The target was a restriction endonuclease from unclassified Eubacteriales, possibly a single domain of it.

Target sequence: MDGREFERFCAMLLQKNGFTKVQLTQASGDQGVDILAEKGGVQYAIQCKCYSSDLGNTPVQEVNAGRMIYGRHVGVVMTNRYFTRGAKEAAAQTNVLLWDRDTMKDFMRNI

Starting nanobody, numbered sequentially along the chain: QVQLQESGGGLVQPGGSLRLSCAASGTIVSSSPFGWYRQAPGKERELVASIVFEDFIIYAESVEGRFTISRDNVKNTLYLQMNSLKPEDTAMYYCRDLFTNSWGQGTQVTVSS

Predicted structure:
């Protein structure tokens, strides 16, 4: 499964988990954002990463910048892997959530 | 056009084993998330197991540790190995390509003494 296919899978997971207005951006990684979605009045900008290793702080910085460009309340990095301590520290200082492999498995219970 | 054909169902005693197969055409089993679902009489269809990557798999709690989902990319076939079968596992079993929302016709599994 390549990065674009992973983005499609993530979008499907969000739709099955109560997110609305789920849209893939026109180009993968546009402004650091792959998916726009809403839930409970909160507007999300989401970057999807399908890597073979854990993610550092760079995706957190990218999606935080992208959420501001898209005018969204919260940024998210969503991955089939885990996050380093540096990524977690960066996210704690921003409006960015980290949805790791365990979070994705929870979403998969509703497919 | 996606076509999915399940096989391997049958009548088996409690504690027995079966291996279900889903032969796919018009789609590639390694390029799409796939799942096994089941439907018992009078019940809604439920997820049994889903595979996204070889190391990214989810099972229903009721089958975890007993069932194993896998795929053979050369044969383009999805499998469900079912061990320690119980009467509660009696159902029609379906495979599904989650991206295309395509379903097979199903294969019946009956667990009865």
């Amino acid at each position: 499964m390549d990065g674009r296919e992973f983005e499609r899978f993530c979008a499907m997971l969000l739709q099955k988990n109560g997110f609305t207005k789920v849209q893939l951006t026109q180009a993968s990684g546009d402004q650091g954002v792959d998916i726009l979605a809403e839930k409970g009045g909160v507007q999300y900008a989401i970057q999807c990463k399908c890597y073979s290793s854990d993610l550092g702080n760079t995706p957190v910085q990218e999606v935080n910048a992208g959420r501001m460009i898209y005018g969204r309340h919260v940024g998210v990095v969503m991955t089939n892997r885990y996050f380093t301590r540096g990524a977690k520290e960066a996210a704690a200082q921003t409006n960015v959530l980290l949805w790791d492999r365990d979070t994705m498995k929870d979403f998969m219970r509703n497919i | 056009q996606v076509q999915l054909q399940e096989s391997g169902g049958g009548l088996v005693q409690p504690g027995g084993s079966l291996r279900l197969s889903c032969a796919a055409s018009g789609t590639i089993v390694s390029s799409s998330p796939f799942g096994w679902y089941r439907q018992a009489p009078g019940k809604e269809r439920e997820l049994v197991a889903s595979i996204v990557f070889e190391d990214f798999i989810i099972y229903a709690e009721s089958v975890e540790g007993r069932f194993t989902i896998s795929r053979d990319n050369v044969k383009n076939t999805l499998y469900l190995q079912m061990n320690s079968l119980k009467p509660e596992d009696t159902a029609m079993y379906y495979c599904r390509d989650l991206f295309t929302n395509s379903w097979g016709q199903g294969t019946q599994v009956t667990v009865s003494s």

All structures and binding effects described here were predicted by computation, and none was measured.

The first trial gave the binder glutamate in place of Ser31, leucine in place of Asp55 and phenylalanine in place of Leu98, a change predicted to help binding. In CDR2, Asp55 had formed a salt bridge with target Arg81 and a backbone hydrogen bond to Arg101. Leu55 instead lay against the target's Cys50 and Ser52 and bonded through its backbone to Asn80, while binder Ile57 took up the bond to Arg101. Phe98 in CDR3 kept the leucine's partners, target Met12 and Ile111, and position 31 in CDR1 still only grazed target Glu5. Added nonpolar surface may have outweighed the lost salt bridge, although no single mutation could be credited. All three entered the working design.

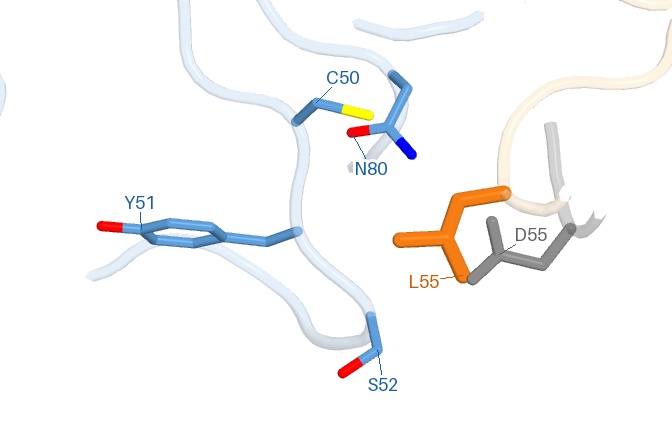
Leucine in place of Asp55 beside target Cys50, Tyr51, Ser52 and Asn80, with the old binder laid onto the new pose, the old side chain gray, the new one orange and target residues blue. The close-ups each come from a single predicted structure, whose polar contacts are dashed; the discussion ignores those that don't recur across predictions.

The second trial combined arginine in place of Pro33, tryptophan in place of Phe53 and tyrosine in place of Phe99. It was classed as strongly reducing predicted affinity, and no reliable pose emerged. Pro33 had rested on target Phe9, Phe53 on Met1 and Phe6, and Phe99 on Arg8 and Phe9. Extra bulk and charge may have been hard to fit on this largely nonpolar patch.

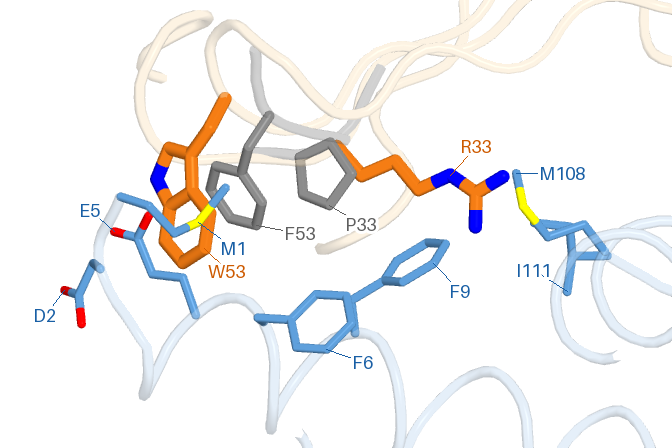
Tryptophan in place of Phe53 and arginine in place of Pro33, laid onto the earlier pose near target Met1, Phe6 and Phe9.

With isoleucine in place of Leu55 and glutamine in place of both Phe98 and Phe99, the third variant was expected to bind far less strongly. It could not be placed with confidence. The two CDR3 rings had covered the target's Arg8, Phe9, Met12 and Ile111, and polar amides would be poor substitutes there. The altered branching at position 55, beside target Cys50, could not be judged separately.

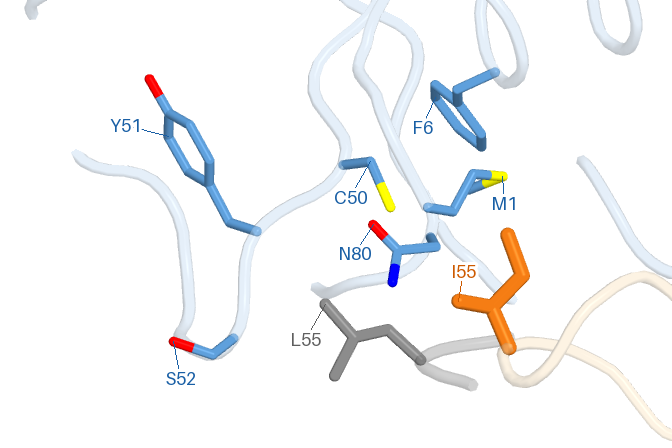
Isoleucine in place of Leu55, with target Cys50, Tyr51, Ser52 and Asn80.

The fourth trial introduced isoleucine in place of the binder's Ser50, valine in place of Phe56 and tyrosine in place of Arg96. Predicted affinity went sharply down, and the pose became uncertain. Ser50 and Arg96 had only brushed target Met108 and Ile111, respectively, whereas Phe56 had lain among Phe6, Asn80, Arg101, Met104 and Met108. Valine was probably too short to fill that site, though the other mutations may have contributed.

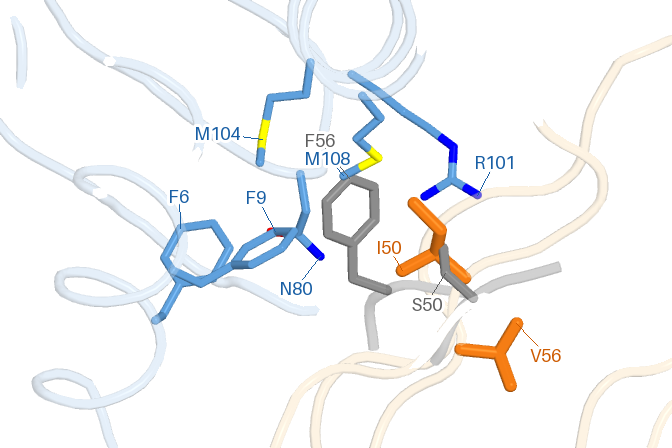
Valine in place of Phe56 and isoleucine in place of Ser50, near target Phe6, Arg101, Met104 and Met108.

In the fifth trial, proline in place of Phe99 sank the predicted affinity far below that of the working design. No dependable complex was found. Proline both removes the ring that lay on target Arg8 and Phe9 and restricts the CDR3 backbone, and either effect could explain the loss.

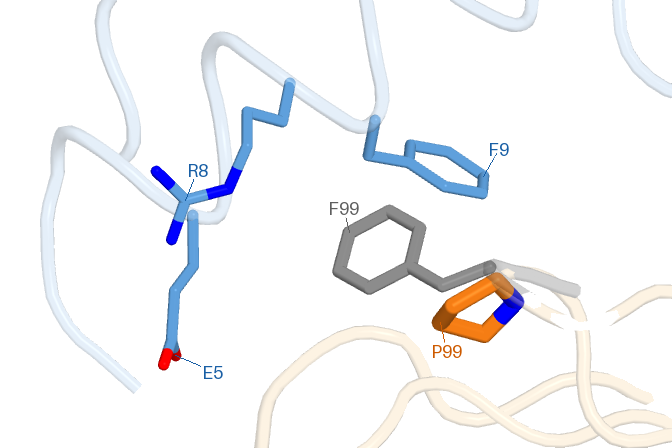
Proline in place of Phe99, with target Glu5, Arg8 and Phe9.

The sixth trial brought leucine in place of Phe56, glutamine in place of Ile58 and tyrosine in place of Phe99, which together hurt predicted binding badly. The binder's position was left unresolved. Leucine offered less surface than the ring beside target Met104 and Met108, glutamine put an amide where Ile58 had touched Lys105 and Met108, and tyrosine added a hydroxyl near Phe9. Their individual costs were unknown.

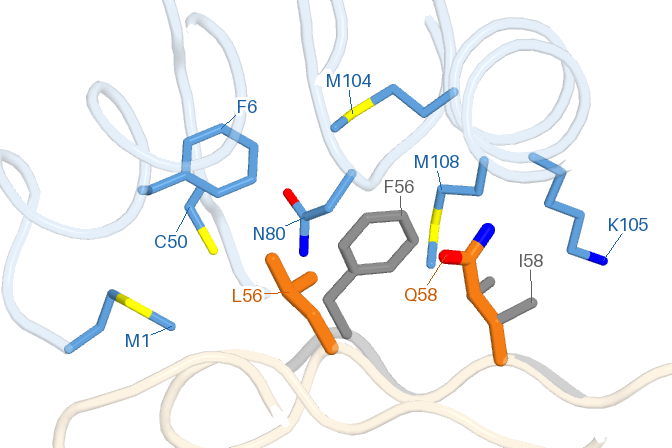
Leucine in place of Phe56 and glutamine in place of Ile58, laid onto the earlier pose near target Met104, Lys105 and Met108.

Serine in place of Pro33 and tyrosine in place of Phe98 made up the seventh trial, which fell among the strongly affinity-reducing predictions. It yielded no trustworthy pose. Both mutations brought hydroxyls to nonpolar contacts, the first with target Phe9 and the second with Met12 and Ile111. Losing proline may also have loosened CDR1.

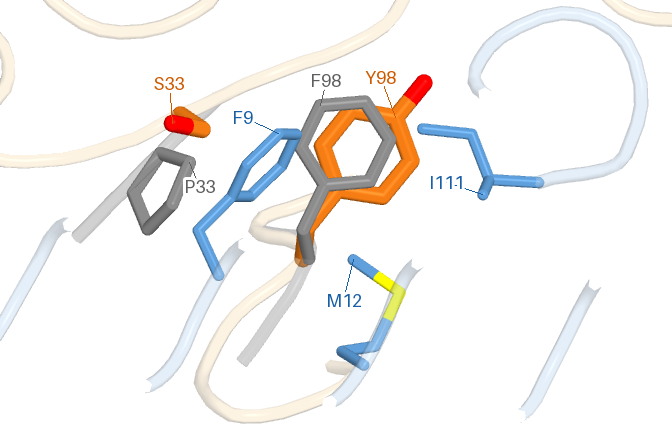
Tyrosine in place of Phe98 and serine in place of Pro33, with target Phe9, Met12 and Ile111.

The eighth variant, with leucine in place of Phe53 and valine in place of Phe98, was predicted to bind much more weakly and lacked a clear binding mode. Both residues stayed hydrophobic but became smaller. Reduced reach toward target Met1 and Phe6 from position 53, or toward Met12 and Ile111 from position 98, might have been responsible.

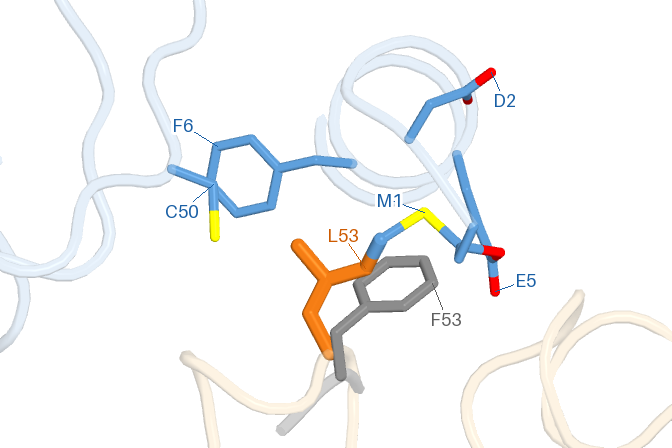
Leucine in place of Phe53, with target Met1, Glu5, Phe6 and Cys50.

The ninth trial put tyrosine in place of both Phe56 and Phe99, and computed affinity dropped steeply. The complex could not be modelled with confidence, although each ring had gained only a hydroxyl. Such a group needs room and a hydrogen-bonding partner, which the sites around target Met104 and Phe9 may not both have offered.

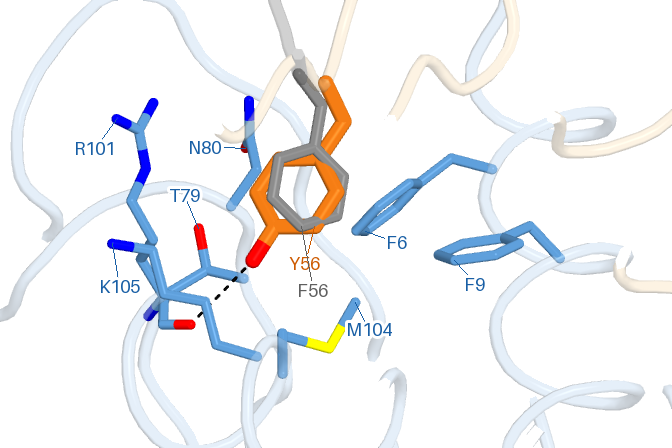
Tyrosine in place of Phe56, among target Phe6, Asn80, Arg101 and Met104.

In the tenth trial, isoleucine in place of Pro33, leucine in place of Phe56 and tryptophan in place of Phe99 left predicted affinity far beneath the working design's. No convincing pose remained. All three replacements were hydrophobic, which suggested that shape also mattered, whether against target Phe9 or in the site lined by Met104 and Met108.

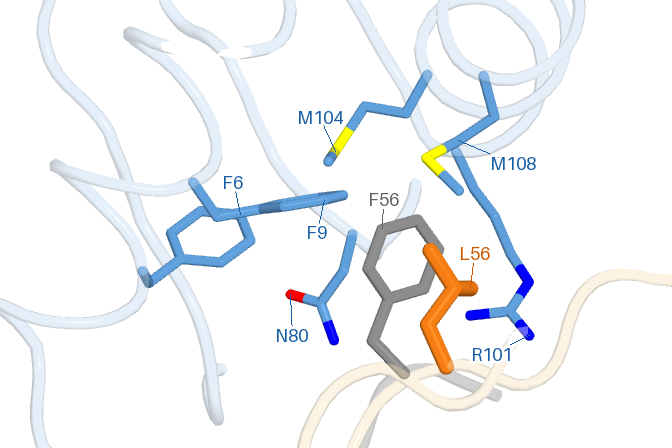
Leucine in place of Phe56, among target Phe6, Phe9, Met104 and Met108.

The eleventh trial paired threonine in place of Ile58 with serine in place of Thr100, and this helped predicted binding. Thr58 kept isoleucine's contact with target Met108 but not with Lys105, while position 100 made no steady contact before or after. Binder Leu55 gained target Met1 and Phe6, and its backbone bond moved from Asn80 to Arg101, which binder Ile57 released. A smaller, more polar residue at position 58 may have let CDR2 settle differently, but the two mutations were not separated. Both were carried forward.

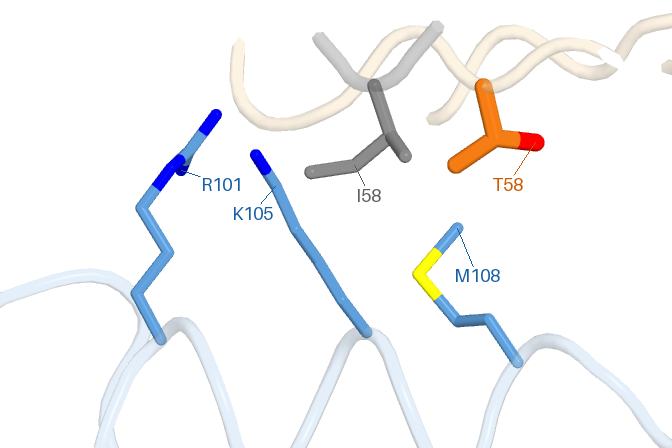
Threonine in place of Ile58, with target Arg101, Lys105 and Met108.

The twelfth trial, tyrosine in place of Phe56 alone, was classed as a large loss of predicted affinity and gave no credible pose. In the working design the ring lay among target Phe9, Asn80, Arg101, Met104, Lys105 and Met108. One added hydroxyl was enough to upset the prediction, suggesting a close-fitting site with little tolerance for a polar tip.

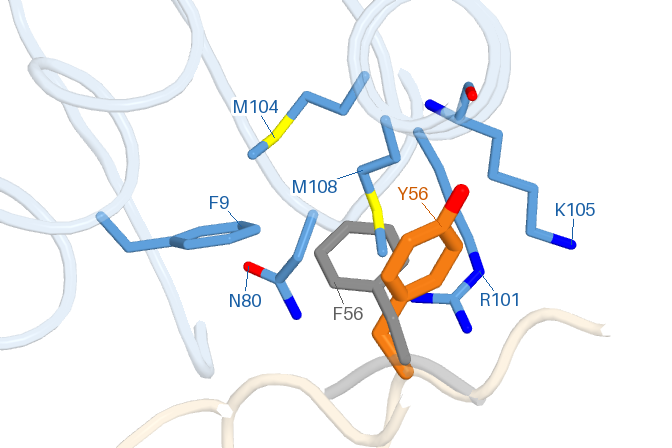
Tyrosine in place of Phe56, laid onto the earlier pose among target Phe9, Arg101, Met104 and Met108.

The thirteenth variant carried methionine in place of Leu55 and valine in place of Phe98, and was expected to bind far less tightly. Met55 kept most of leucine's contacts but lost target Cys50. Val98 still touched target Met12 but no longer reached Ile111, against which the binder's framework residue Tyr37 now packed. Valine had also been present in the eighth trial, so position 98 plausibly needed a larger side chain, though this mutation was never tested alone.

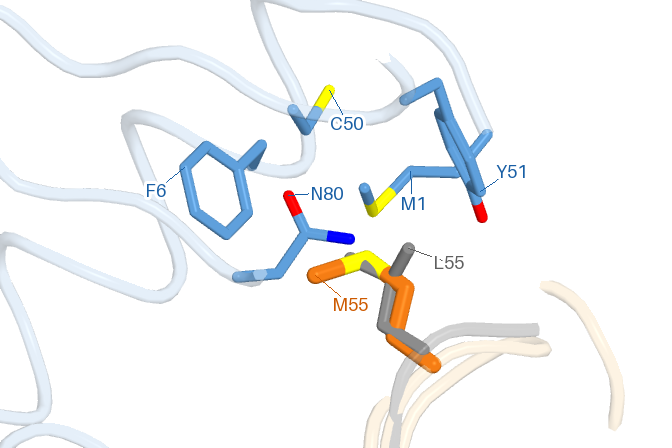
Methionine in place of Leu55, with target Met1, Phe6, Cys50 and Asn80.

With threonine in place of Ser32, the fourteenth trial registered a fall in predicted affinity. Neither CDR1 residue touched the target steadily, yet CDR2 shifted. Binder Leu55 lost target Phe6 to Phe53, and Phe56 lost target Lys105. The backbone bonds reverted to binder Leu55 with target Asn80 and binder Ile57 with target Arg101. The effect was presumably indirect, and the contacts did not clearly explain it.

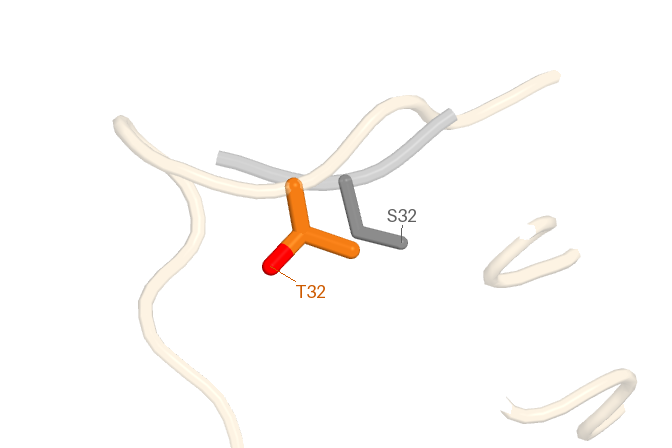
Threonine in place of Ser32, with no target residue close enough to be drawn.

In the fifteenth trial, leucine in place of Phe53, histidine in place of Phe56 and leucine in place of Phe99 took predicted affinity far below the working design's. The pose was indeterminate. Three phenyl rings that had touched target Phe9 were replaced at once, and the smaller, polar histidine probably suited the methionine-lined site at position 56 poorly.

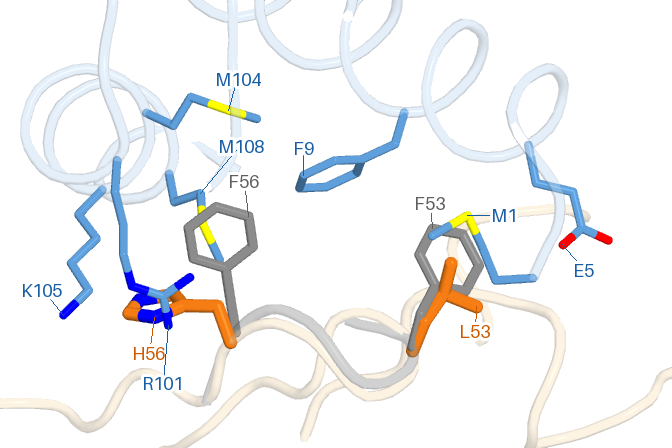
Histidine in place of Phe56 and leucine in place of Phe53, laid onto the earlier pose near target Met1, Phe9, Met104 and Met108.

The sixteenth trial used isoleucine in place of Val52, arginine in place of Phe53 and glutamine in place of Phe56, a change that greatly harmed predicted binding. No arrangement was well supported. Isoleucine added bulk against target Phe9, and arginine brought charge toward Met1 and Phe9. Glutamine removed the ring at position 56, which may have been sufficient by itself.

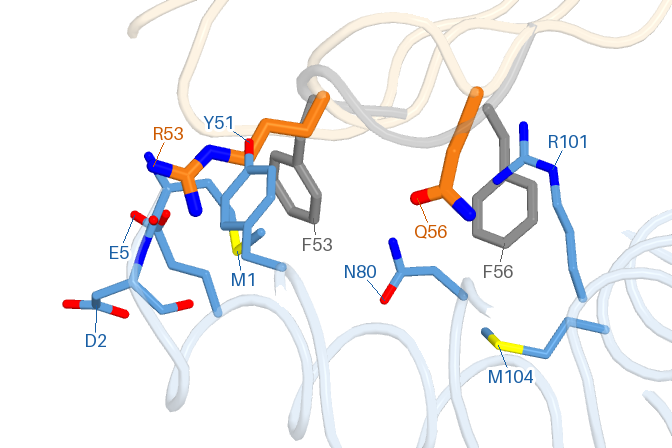
Glutamine in place of Phe56 and arginine in place of Phe53, laid onto the earlier pose near target Met1, Glu5, Arg101 and Met104.

Serine in place of Phe53, the seventeenth trial, was classed as affinity-enhancing in the prediction. The ring had touched target Met1, Glu5 and Phe9, whereas serine kept only Met1. Binder Leu55 exchanged target Met1 and Phe6 for Ser52, and the backbone bonds took the arrangement seen in the fourteenth trial, so those bonds alone could not explain the gain. The ring was evidently dispensable, and removing it may have eased crowding in CDR2. The earlier losses involving position 53 could therefore have come from the accompanying mutations. Serine was retained.

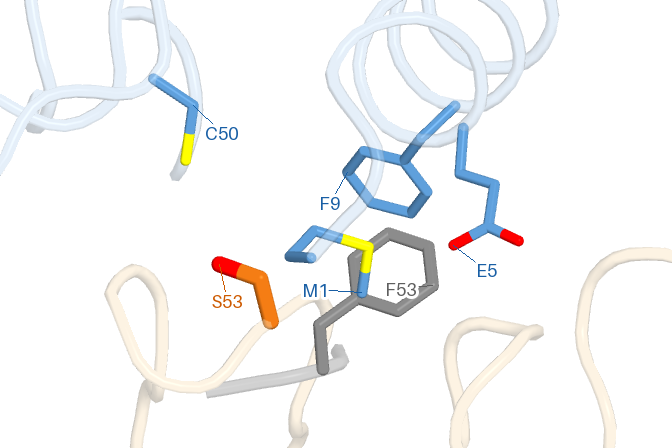
Serine in place of Phe53, with target Met1, Glu5, Phe9 and Cys50.

This variant was the best overall, carrying Glu31, Ser53, Leu55, Thr58, Phe98 and Ser100. It was predicted to bind far better than the starting nanobody, with a moderately confident interface.

Final sequence: QVQLQESGGGLVQPGGSLRLSCAASGTIVSESPFGWYRQAPGKERELVASIVSELFITYAESVEGRFTISRDNVKNTLYLQMNSLKPEDTAMYYCRDFFSNSWGQGTQVTVSS

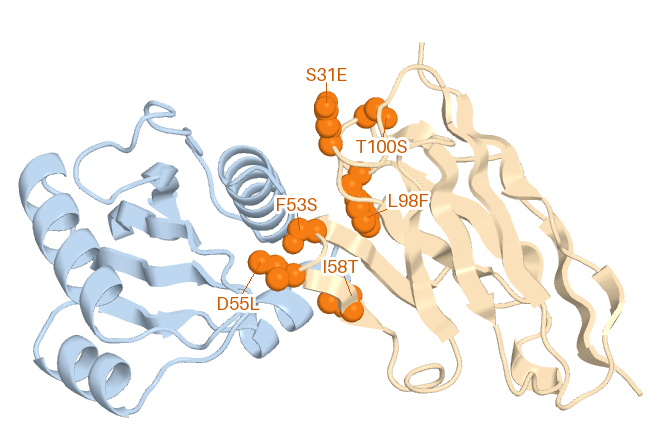
The whole final complex, with the target pale blue, the binder pale orange and the side chains that differ from the start as orange spheres.

The predictions favored a binder that covered the nonpolar faces of two target helices with closely fitting rings. Binder Phe56 sat against target Asn80, Arg101, Met104 and Met108, and every variant that replaced it fared far worse. Binder Phe99 covered target Glu5, Arg8 and Phe9, supported at Phe9 by the compact Pro33 and Val52. Binder Phe98 spanned target Met12 and Ile111, and the framework's Tyr37 bonded to the backbone of Ile111.

Around this core, the predictions favored leucine at position 55 against the target's Cys50 to Ser52 loop, CDR2 backbone bonds to target Asn80 and Arg101, and small polar residues at positions 53 and 58. Glu31 ended near the like-charged target Glu5 and had no demonstrated benefit of its own. The clearest things to avoid were tyrosine at position 56, proline at 99 and, less severely, threonine at 32. Smaller or more polar residues at 56, 98 and 99, and replacements for Pro33, were also disfavored, though that evidence came largely from combined mutations.